# Tuning a minibinder against a Chitinophaga DUF4249 protein

The target is a DUF4249 family protein from Chitinophaga.

Target sequence: MNMTAFNTHILRLAAILLTAGLFVSCSKDKPAPPGGGGYPKEVTIEYKVTVLTGGLTVGNIDYVNETGGITMDRDKPLPYSKSFKRTVNQYEYATFTFASSKPGSVKAEILVNGQPMETQTFAGSSGSFAGSVKYIFP

Starting binder sequence: MSEKLEIEPSDSTDEEVQDLAFRFVSFLDVGEETGDDRLIEDTLEQTAEKLDELDPEEKREALREMARLVSENLDDEEVEREVYDFVEEQLRK

A model of the two together, with the target as the first chain:
């Protein structure tokens, strides 16, 4: 597996962020936790797809929903947005796929409480294309 | 930046087949990375249901594409074996 180090990378990121945030105690305002603490917590998750090129009007979006199961949406209008609340624990995830039958490009985002946590661009130059994006709670 | 999975399908593969195969592999990839056996099982179950909606020729093409994408994108031998067993089972139905 190409990603043997990256599971520990998530833990390393969480540790660094938590430690840094806690020990900057002399700040004027208490720094916000960097994103590694406070689980379980309720968040609003948003899956968003924006057309960049190709004049795309529809796409297929399949996503992990508020129960942790899969919802499969076909021929959804673009730009696409799906928002829901979910109580998450550390190392749970949000993910979705996008597929287009026509060439073009899109921006795909996962937002948590209005903040883009993952942003990717998917493109196909000659035909259909697809891509996926995931975010794992640190 | 976290990972993305991006695929250019083959010219001869029908759009519906490509979409099913990509969704299949995308969620298996997440299940593999996170160790979420339930996501893997749910993905296989939902995929079997969708495969039953396809013509036999489309079903075979989808299963072939799924096997190809799994071999190219997944690394966990246990997950890969489970998927290949699934593919073989679906081909026998």
């Amino acid at each position: 597996m190409n990603m043997t180090a990256f599971n520990t990378h998530i833990l390393r990121l969480a540790a660094i962020l938590l430690t840094a945030g806690l020990f900057v105690s002399c700040s004027k305002d208490k720094p916000a936790p960097p994103g590694g603490g406070g689980y379980p917590k309720e968040v609003t998750i948003e899956y968003k797809v924006t057309v960049l090129t190709g004049g795309l009007t529809v796409g297929n979006i399949d996503y992990v929903n508020e129960t942790g199961g899969i919802t499969m949406d076909r021929d959804k209008p673009l730009p696409y947005s799906k928002s829901f609340k979910r109580t998450v624990n550390q190392y749970e995830y949000a993910t979705f796929t996008f597929a287009s039958s026509k060439p073009g490009s899109v921006k795909a985002e996962i937002l948590v409480n209005g903040q883009p946590m993952e942003t990717q661009t998917f493109a196909g130059s000659s035909g259909s294309f697809a891509g996926s994006v995931k975010y794992i709670f640190p | 930046m976290s990972e993305k999975l991006e695929i250019e399908p083959s010219d001869s593969t029908d759009e519906e087949v490509q979409d099913l195969a990509f969704r299949f592999v995308s969620f298996l990839d997440v299940g593999e990375e996170t160790g979420d056996d339930r996501l893997i099982e749910d993905t296989l179950e939902q995929t079997a249901e969708k495969l039953d909606e396809l013509d036999p020729e489309e079903k075979r093409e989808a299963l072939r594409e799924m096997a190809r994408l799994v071999s190219e994108n997944l690394d966990d031998e246990e997950v890969e074996r489970e998927v290949y067993d699934f593919v073989e089972e679906q081909l026998r139905k």

All structures and binding outcomes here were predicted by a computer model, and none was measured in an assay.

## Helix 1 and the loop before it

With D29Y introduced into the binder, its predicted affinity for the target fell. D29, in helix 1, had formed a salt bridge with target K134, which a neutral tyrosine cannot do. The variant could not be placed reliably on the target, so the lost charge pair was only a possible cause. The starting design remained the parent sequence, the best design so far and the basis for the next variant.

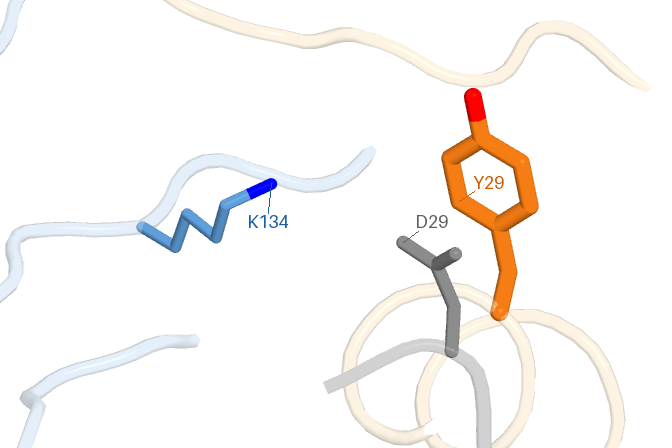
D29Y near target K134, with the old side chain in gray, the new one in orange and target residues in blue. In every panel, a dashed line is a polar contact in that particular model; only those that persist from model to model count as bonds in the text.

Summed up in a word, the prediction for I7L+K50Q was "better". In the loop after strand 1, I7 had shared a backbone hydrogen bond with target A130, whereas L7 only grazed that residue. In helix 2, Q50 settled against target M72, which K50 had hardly reached. A neutral amide may suit a methionine neighbor better than a charge does, though neither substitution was tested alone. Both entered the parent sequence.

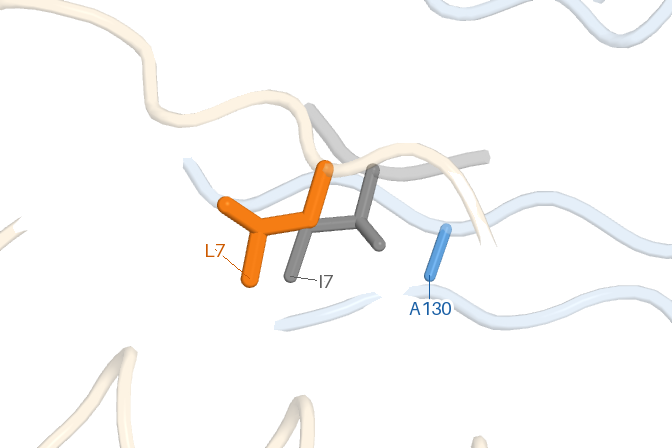
I7L beside target A130.

The D19L variant looked like a large improvement in predicted binding. D19, in helix 1, had a hydrogen bond to target N60 and a salt bridge with target R74, but also lay close to the negative target D62. Leucine gave up these polar interactions and rested against target A99. Relieving charge repulsion while covering a small nonpolar side chain probably outweighed the lost bonds. D19L was carried forward.

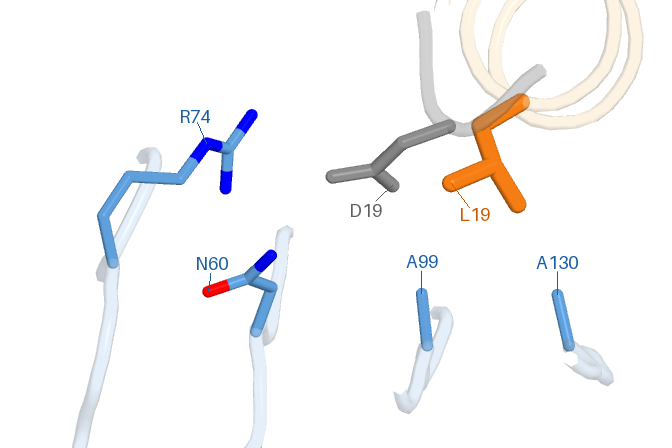
D19L with target N60, R74, A99 and A130.

## The middle and end of helix 1

With L5Q+F27H introduced, predicted affinity fell sharply. L5, in strand 1, had paired through its backbone with target S132, while F27, in helix 1, had lain against target D62, V64, I70 and T95. Histidine is smaller and more polar, and plausibly suited this partly hydrophobic patch poorly. However, the model found no convincing placement for the variant, and the two effects could not be separated. The parent sequence was kept.

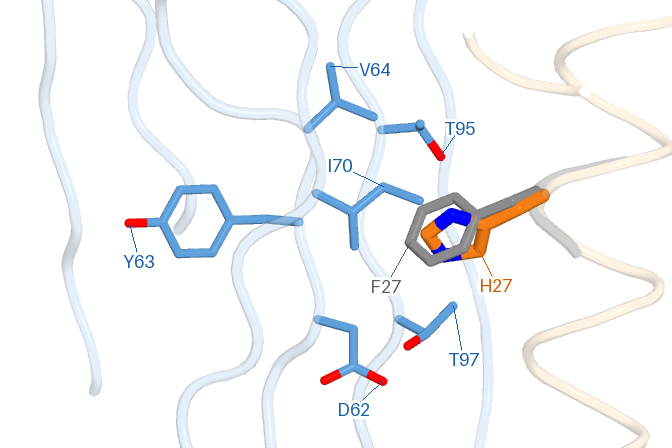
F27H, laid onto the earlier design's pose, with target D62, Y63, V64, I70, T95 and T97.

The computed verdict on E8R+P9A+R23M+E33W was "much worse". In the binder's loop, E8 had hydrogen-bonded to target S125, but R8 merely brushed target S128; A9 kept the proline's contact with S128. In helix 1, M23 and W33 still touched target D62 and K134, respectively, but could not form the salt bridges of R23 and E33. The combined loss of polar partners may explain the drop, and the variant was discarded.

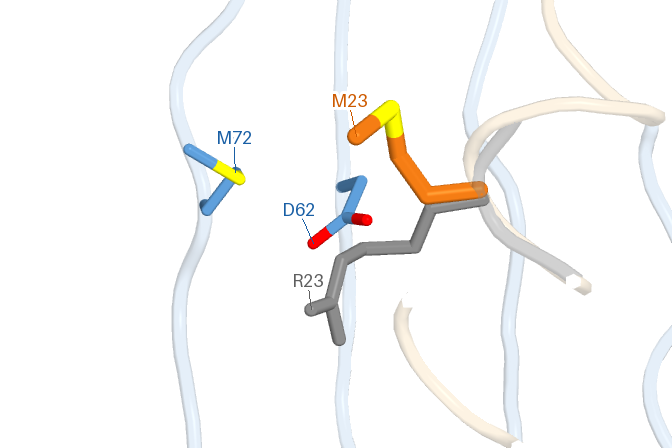
R23M with target D62 and M72, the old binder laid onto the new pose.

The E33K variant looked like a big step backward in the prediction. Binder E33 had paired with target K134 and leaned on target I136, whereas K33 made only a glancing contact with K134. Reversing the charge replaced an attraction with a likely repulsion. This single substitution suggested that the acid at position 33 mattered, and the parent sequence retained it.

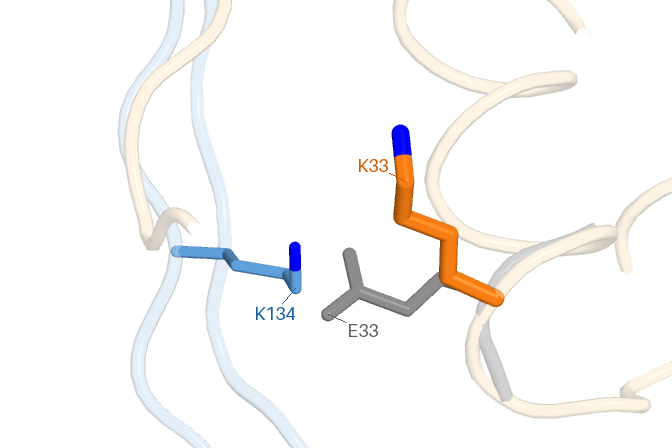
E33K beside target K134, the old binder laid onto the new pose.

With R23A+F27W introduced, modelled affinity dropped steeply. Binder A23 scarcely reached target D62, the arginine's former salt-bridge partner. W27 kept the phenylalanine's contacts and added target Y63, but binder L5 lost its backbone pairing with target S132. Either the missing polar group or the bulkier ring could have been responsible, so touching more residues was no guarantee of a gain. Neither substitution was kept.

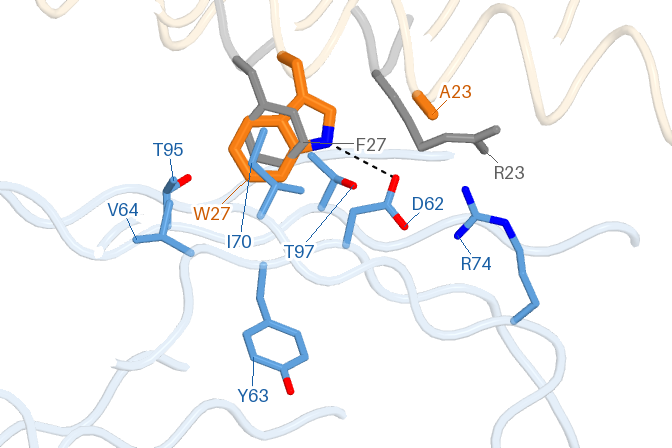
R23A+F27W with target D62, Y63, V64, I70, R74, T95 and T97.

## The N-terminus and the two helices

In a word, E3N+D42R was predicted to be "better". Near the binder's N-terminus, E3 had only skimmed target Q120, while N3 hydrogen-bonded to target E118 and paired with the backbone of target K134. A neutral amide should sit more comfortably beside E118 than another acid.

In helix 2, D42 had lacked a lasting partner, but the long R42 reached target G68 and G69 and hydrogen-bonded to the G68 backbone. Binder Q46 also gained a bond to the backbone of target I70. Either site could have contributed, and both substitutions joined the parent sequence.

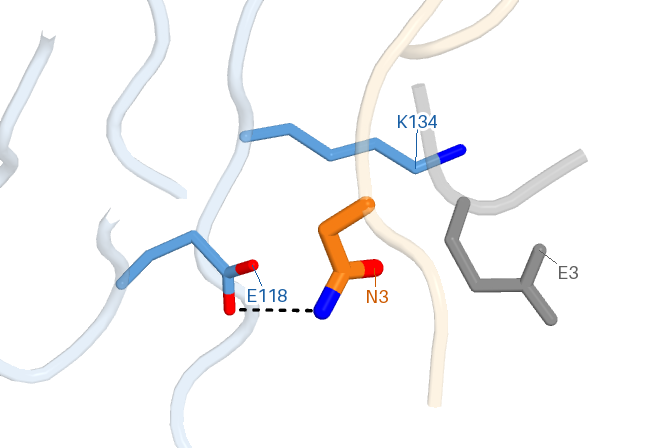
E3N with target E118 and K134.

The L7W+F22Q variant looked like a wash in predicted binding. Binder L7, which by now paired with the backbone of target A130, gave way to a tryptophan that hardly met it. In helix 1, Q22 stayed against target A130 and G131, reached T97 and hydrogen-bonded to S132. The binder shifted, losing the backbone pairing at N3 and gaining bonds at T13 and E15. Gains and losses may have cancelled, and the parent sequence stood.

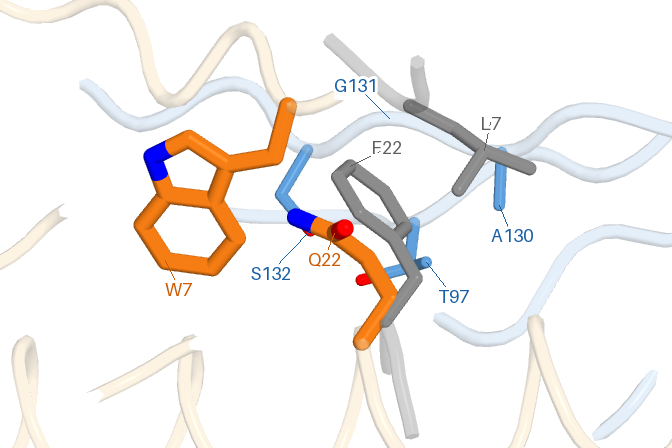
L7W+F22Q with target T97, A130, G131 and S132, the old binder laid onto the new pose.

With T34V introduced, predicted affinity declined. At the end of helix 1, valine touched target Y93 and I136 just as threonine had, so the local contacts did not explain the result. Farther away, binder R23 lost its salt bridge with target D62, and binder L5 lost a hydrogen bond to target S132. The variant was set aside.

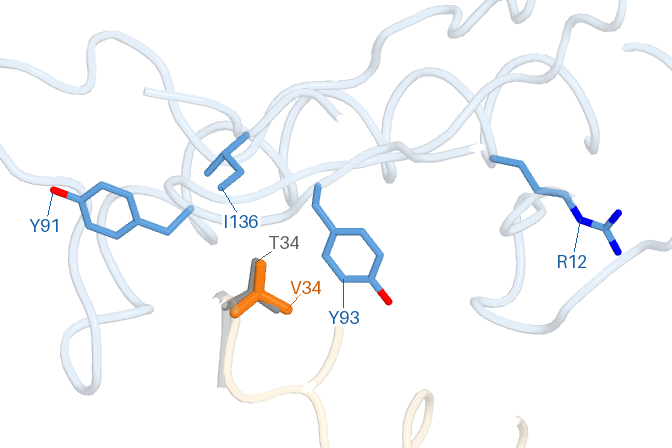
T34V with target R12, Y91, Y93 and I136.

Put briefly, the prediction for F27M was "far worse". Binder M27 touched target D62, Y63 and I70 but no longer covered V64 or T95. Methionine is hydrophobic too, so the loss suggested that this patch favored the broad, rigid shape of a phenyl ring over a flexible chain. F27 stayed in the parent sequence.

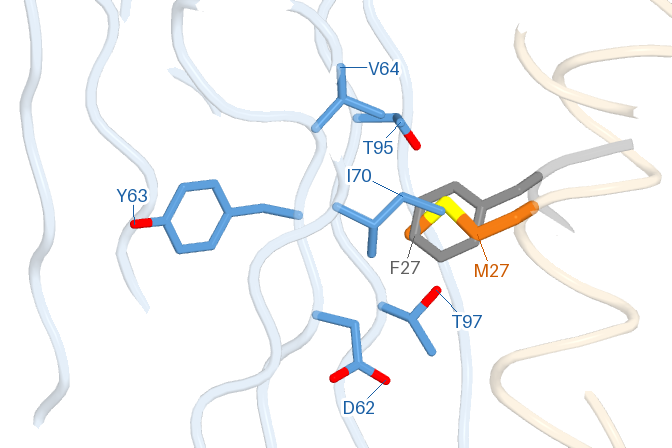
F27M with target D62, Y63, V64, I70, T95 and T97.

The R42K variant looked like a major setback for computed binding. Lysine preserved the positive charge but lost the hydrogen bond to target G68, making only faint contact with G68, G69 and I70. The binder moved, and its Q46 let go of the target's I70 backbone and M72. Arginine's longer reach and branched hydrogen-bonding tip apparently mattered beyond its charge, and R42 was retained.

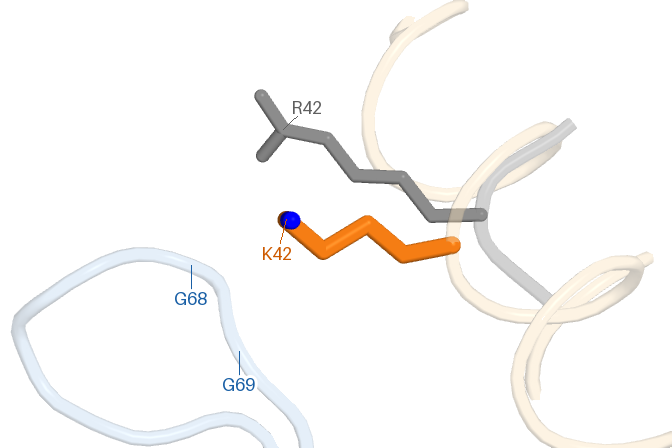
R42K with target G68 and G69, the old binder laid onto the new pose.

## Strand 1 and the helical face

With N3S+L5F+S26A+T34V introduced, predicted affinity went down. The shorter binder S3 lost the asparagine's bonds to target E118 and K134. F5 kept the backbone pairing with target S132 but lost an additional hydrogen bond to it. In helix 1, A26 remained marginal to the interface and V34 kept the threonine's neighbors. Weaker anchoring at position 3 was one plausible cause, although the binder also shifted and T34V had been unfavorable alone. The parent sequence was unchanged.

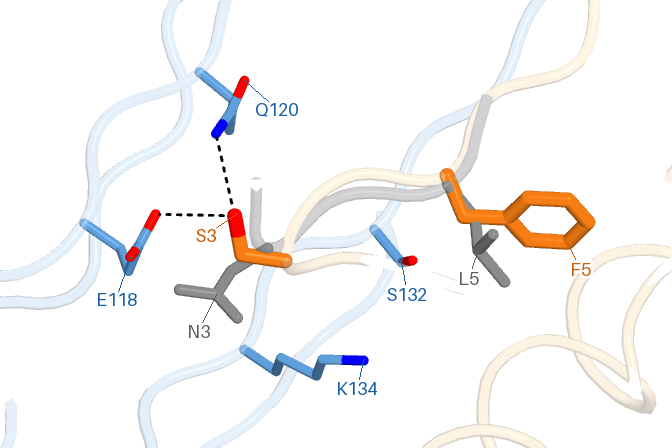
N3S+L5F with target E118, Q120, S132 and K134.

The model's verdict on E6Y+V30L+D36M+Q50V was "much worse". In the parent sequence, E6 lay against target F122, V30 nestled among target Y93, T95 and K134, D36 hydrogen-bonded to Y93, and Q50 lightly touched target M72 and R74. Methionine could not reproduce the aspartate's bond, and leucine may have crowded the valine's site. These remained guesses because no trustworthy bound arrangement emerged, and the variant was dropped.

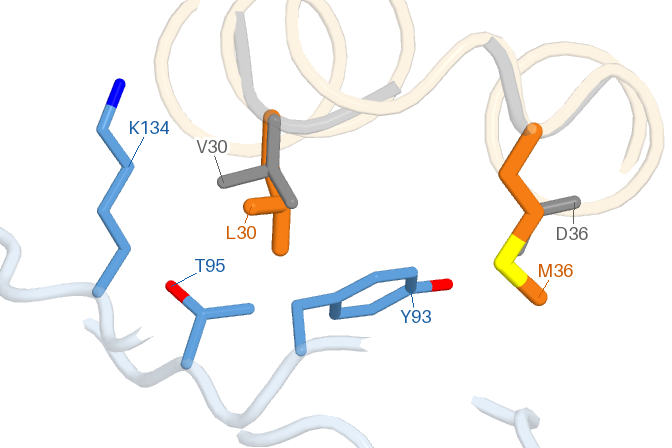
V30L+D36M, laid onto the earlier design's pose, with target Y93, T95 and K134.

The L5I+D29F variant looked like a long step backward in predicted affinity. Binder I5 still paired with the backbone of target S132, but F29 surrendered the salt bridge with target K134 and found no stable partner. The binder moved, and its R23 lost the salt bridge with target D62. As with D29Y, an aromatic ring seemed a poor trade for the acid, though L5I might have contributed. Neither substitution was carried forward.

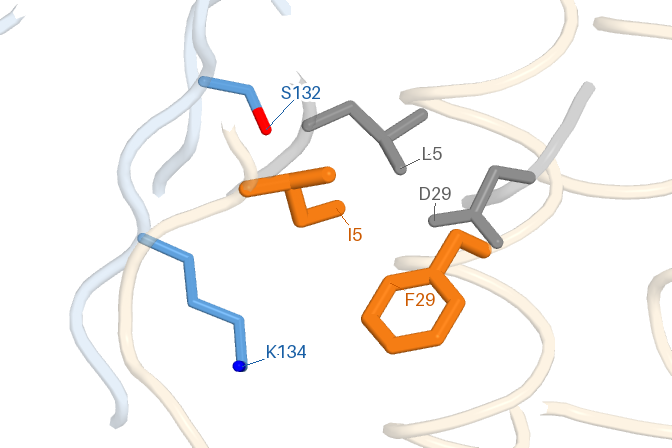
L5I+D29F with target S132 and K134.

With L5Y+L7G introduced, predicted affinity held roughly steady. Binder L5 and L7 had paired with the backbones of target S132 and A130, yet neither replacement kept a consistent contact. The binder repositioned, and its E15 picked up target N60, A99 and S100. These contacts may have compensated, suggesting that this particular strand pairing was not indispensable. The parent sequence stayed as it was.

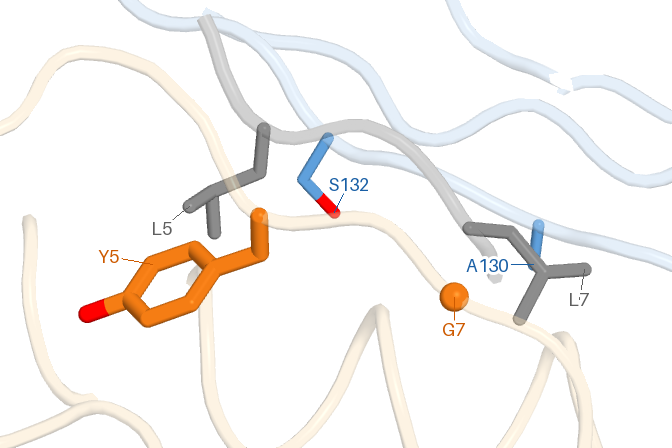
L5Y+L7G with target A130 and S132, the old binder laid onto the new pose.

In one word, the prediction for K4Q+L5I+R23S+T34V was "better". Binder Q4 kept target F122 but released Q120. The binder's strand slid along the target: I5 now paired with A130 instead of S132, and N3 with S132 instead of K134, trading its bond to E118 for one to Q120.

In helix 1, S23 replaced the arginine's salt bridge with hydrogen bonds to target D62 and T97, and removed a positive charge near target R74. Its hydroxyl offered something the earlier methionine and alanine had lacked. V34 still touched target Y93 and I136. No substitution could take sole credit, and since T34V and L5I had both appeared in losing variants, their effects may have depended on context. All four were kept.

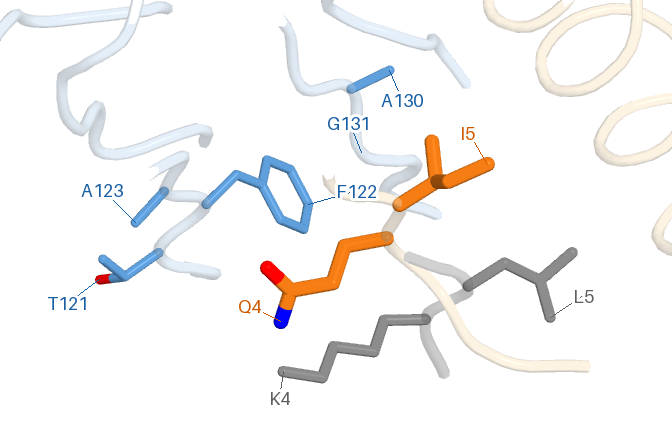
K4Q+L5I with target T121, F122, A123, A130 and G131, the old binder laid onto the new pose.

## What the predictions favor

That last variant was the best overall, with a confidently modelled interface and far better predicted binding than the start. It carried E3N+K4Q+L5I+I7L+D19L+R23S+T34V+D42R+K50Q.

Final binder sequence: MSNQIELEPSDSTDEEVQLLAFSFVSFLDVGEEVGDDRLIERTLEQTAEQLDELDPEEKREALREMARLVSENLDDEEVEREVYDFVEEQLRK

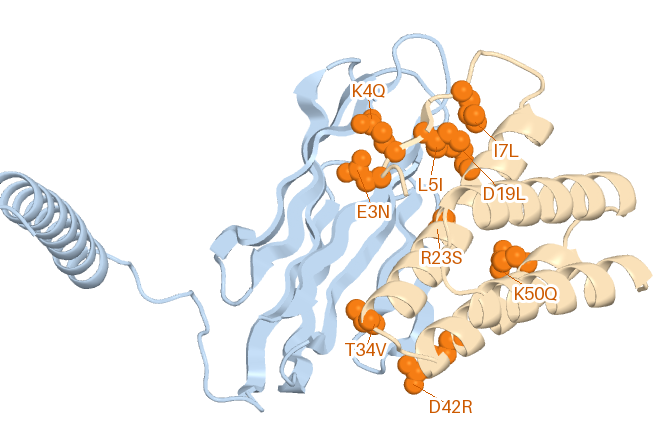
The final complex, with the target in pale blue, the binder in pale orange and side chains that differ from the start as orange spheres.

The predictions favored a nonpolar face on binder helix 1, with leucine at position 19 over target A99 and A130, and phenylalanine at 27 over target V64, I70 and T95. Binder V30 and V34 covered target Y93, although valine at 34 helped, if at all, only in combination.

Around that face, the model preferred an acid at binder position 33 for target K134 and arginine at 42 for the target G68 backbone. The best design also had serine at 23 bonding to target D62 and T97, aspartate at 36 bonding to target Y93, and neutral glutamines at 46 and 50 against target M72. Binder positions 3, 5 and 7 paired with the backbone of target S132, A130 and S128, though other alignments and side chains were tolerated.

The predictions argued against an acid at binder position 19, lysine at 33 or 42, and replacing F27. They also disfavored aromatic residues at 29, even though D29 was no longer a clear contact in the final complex.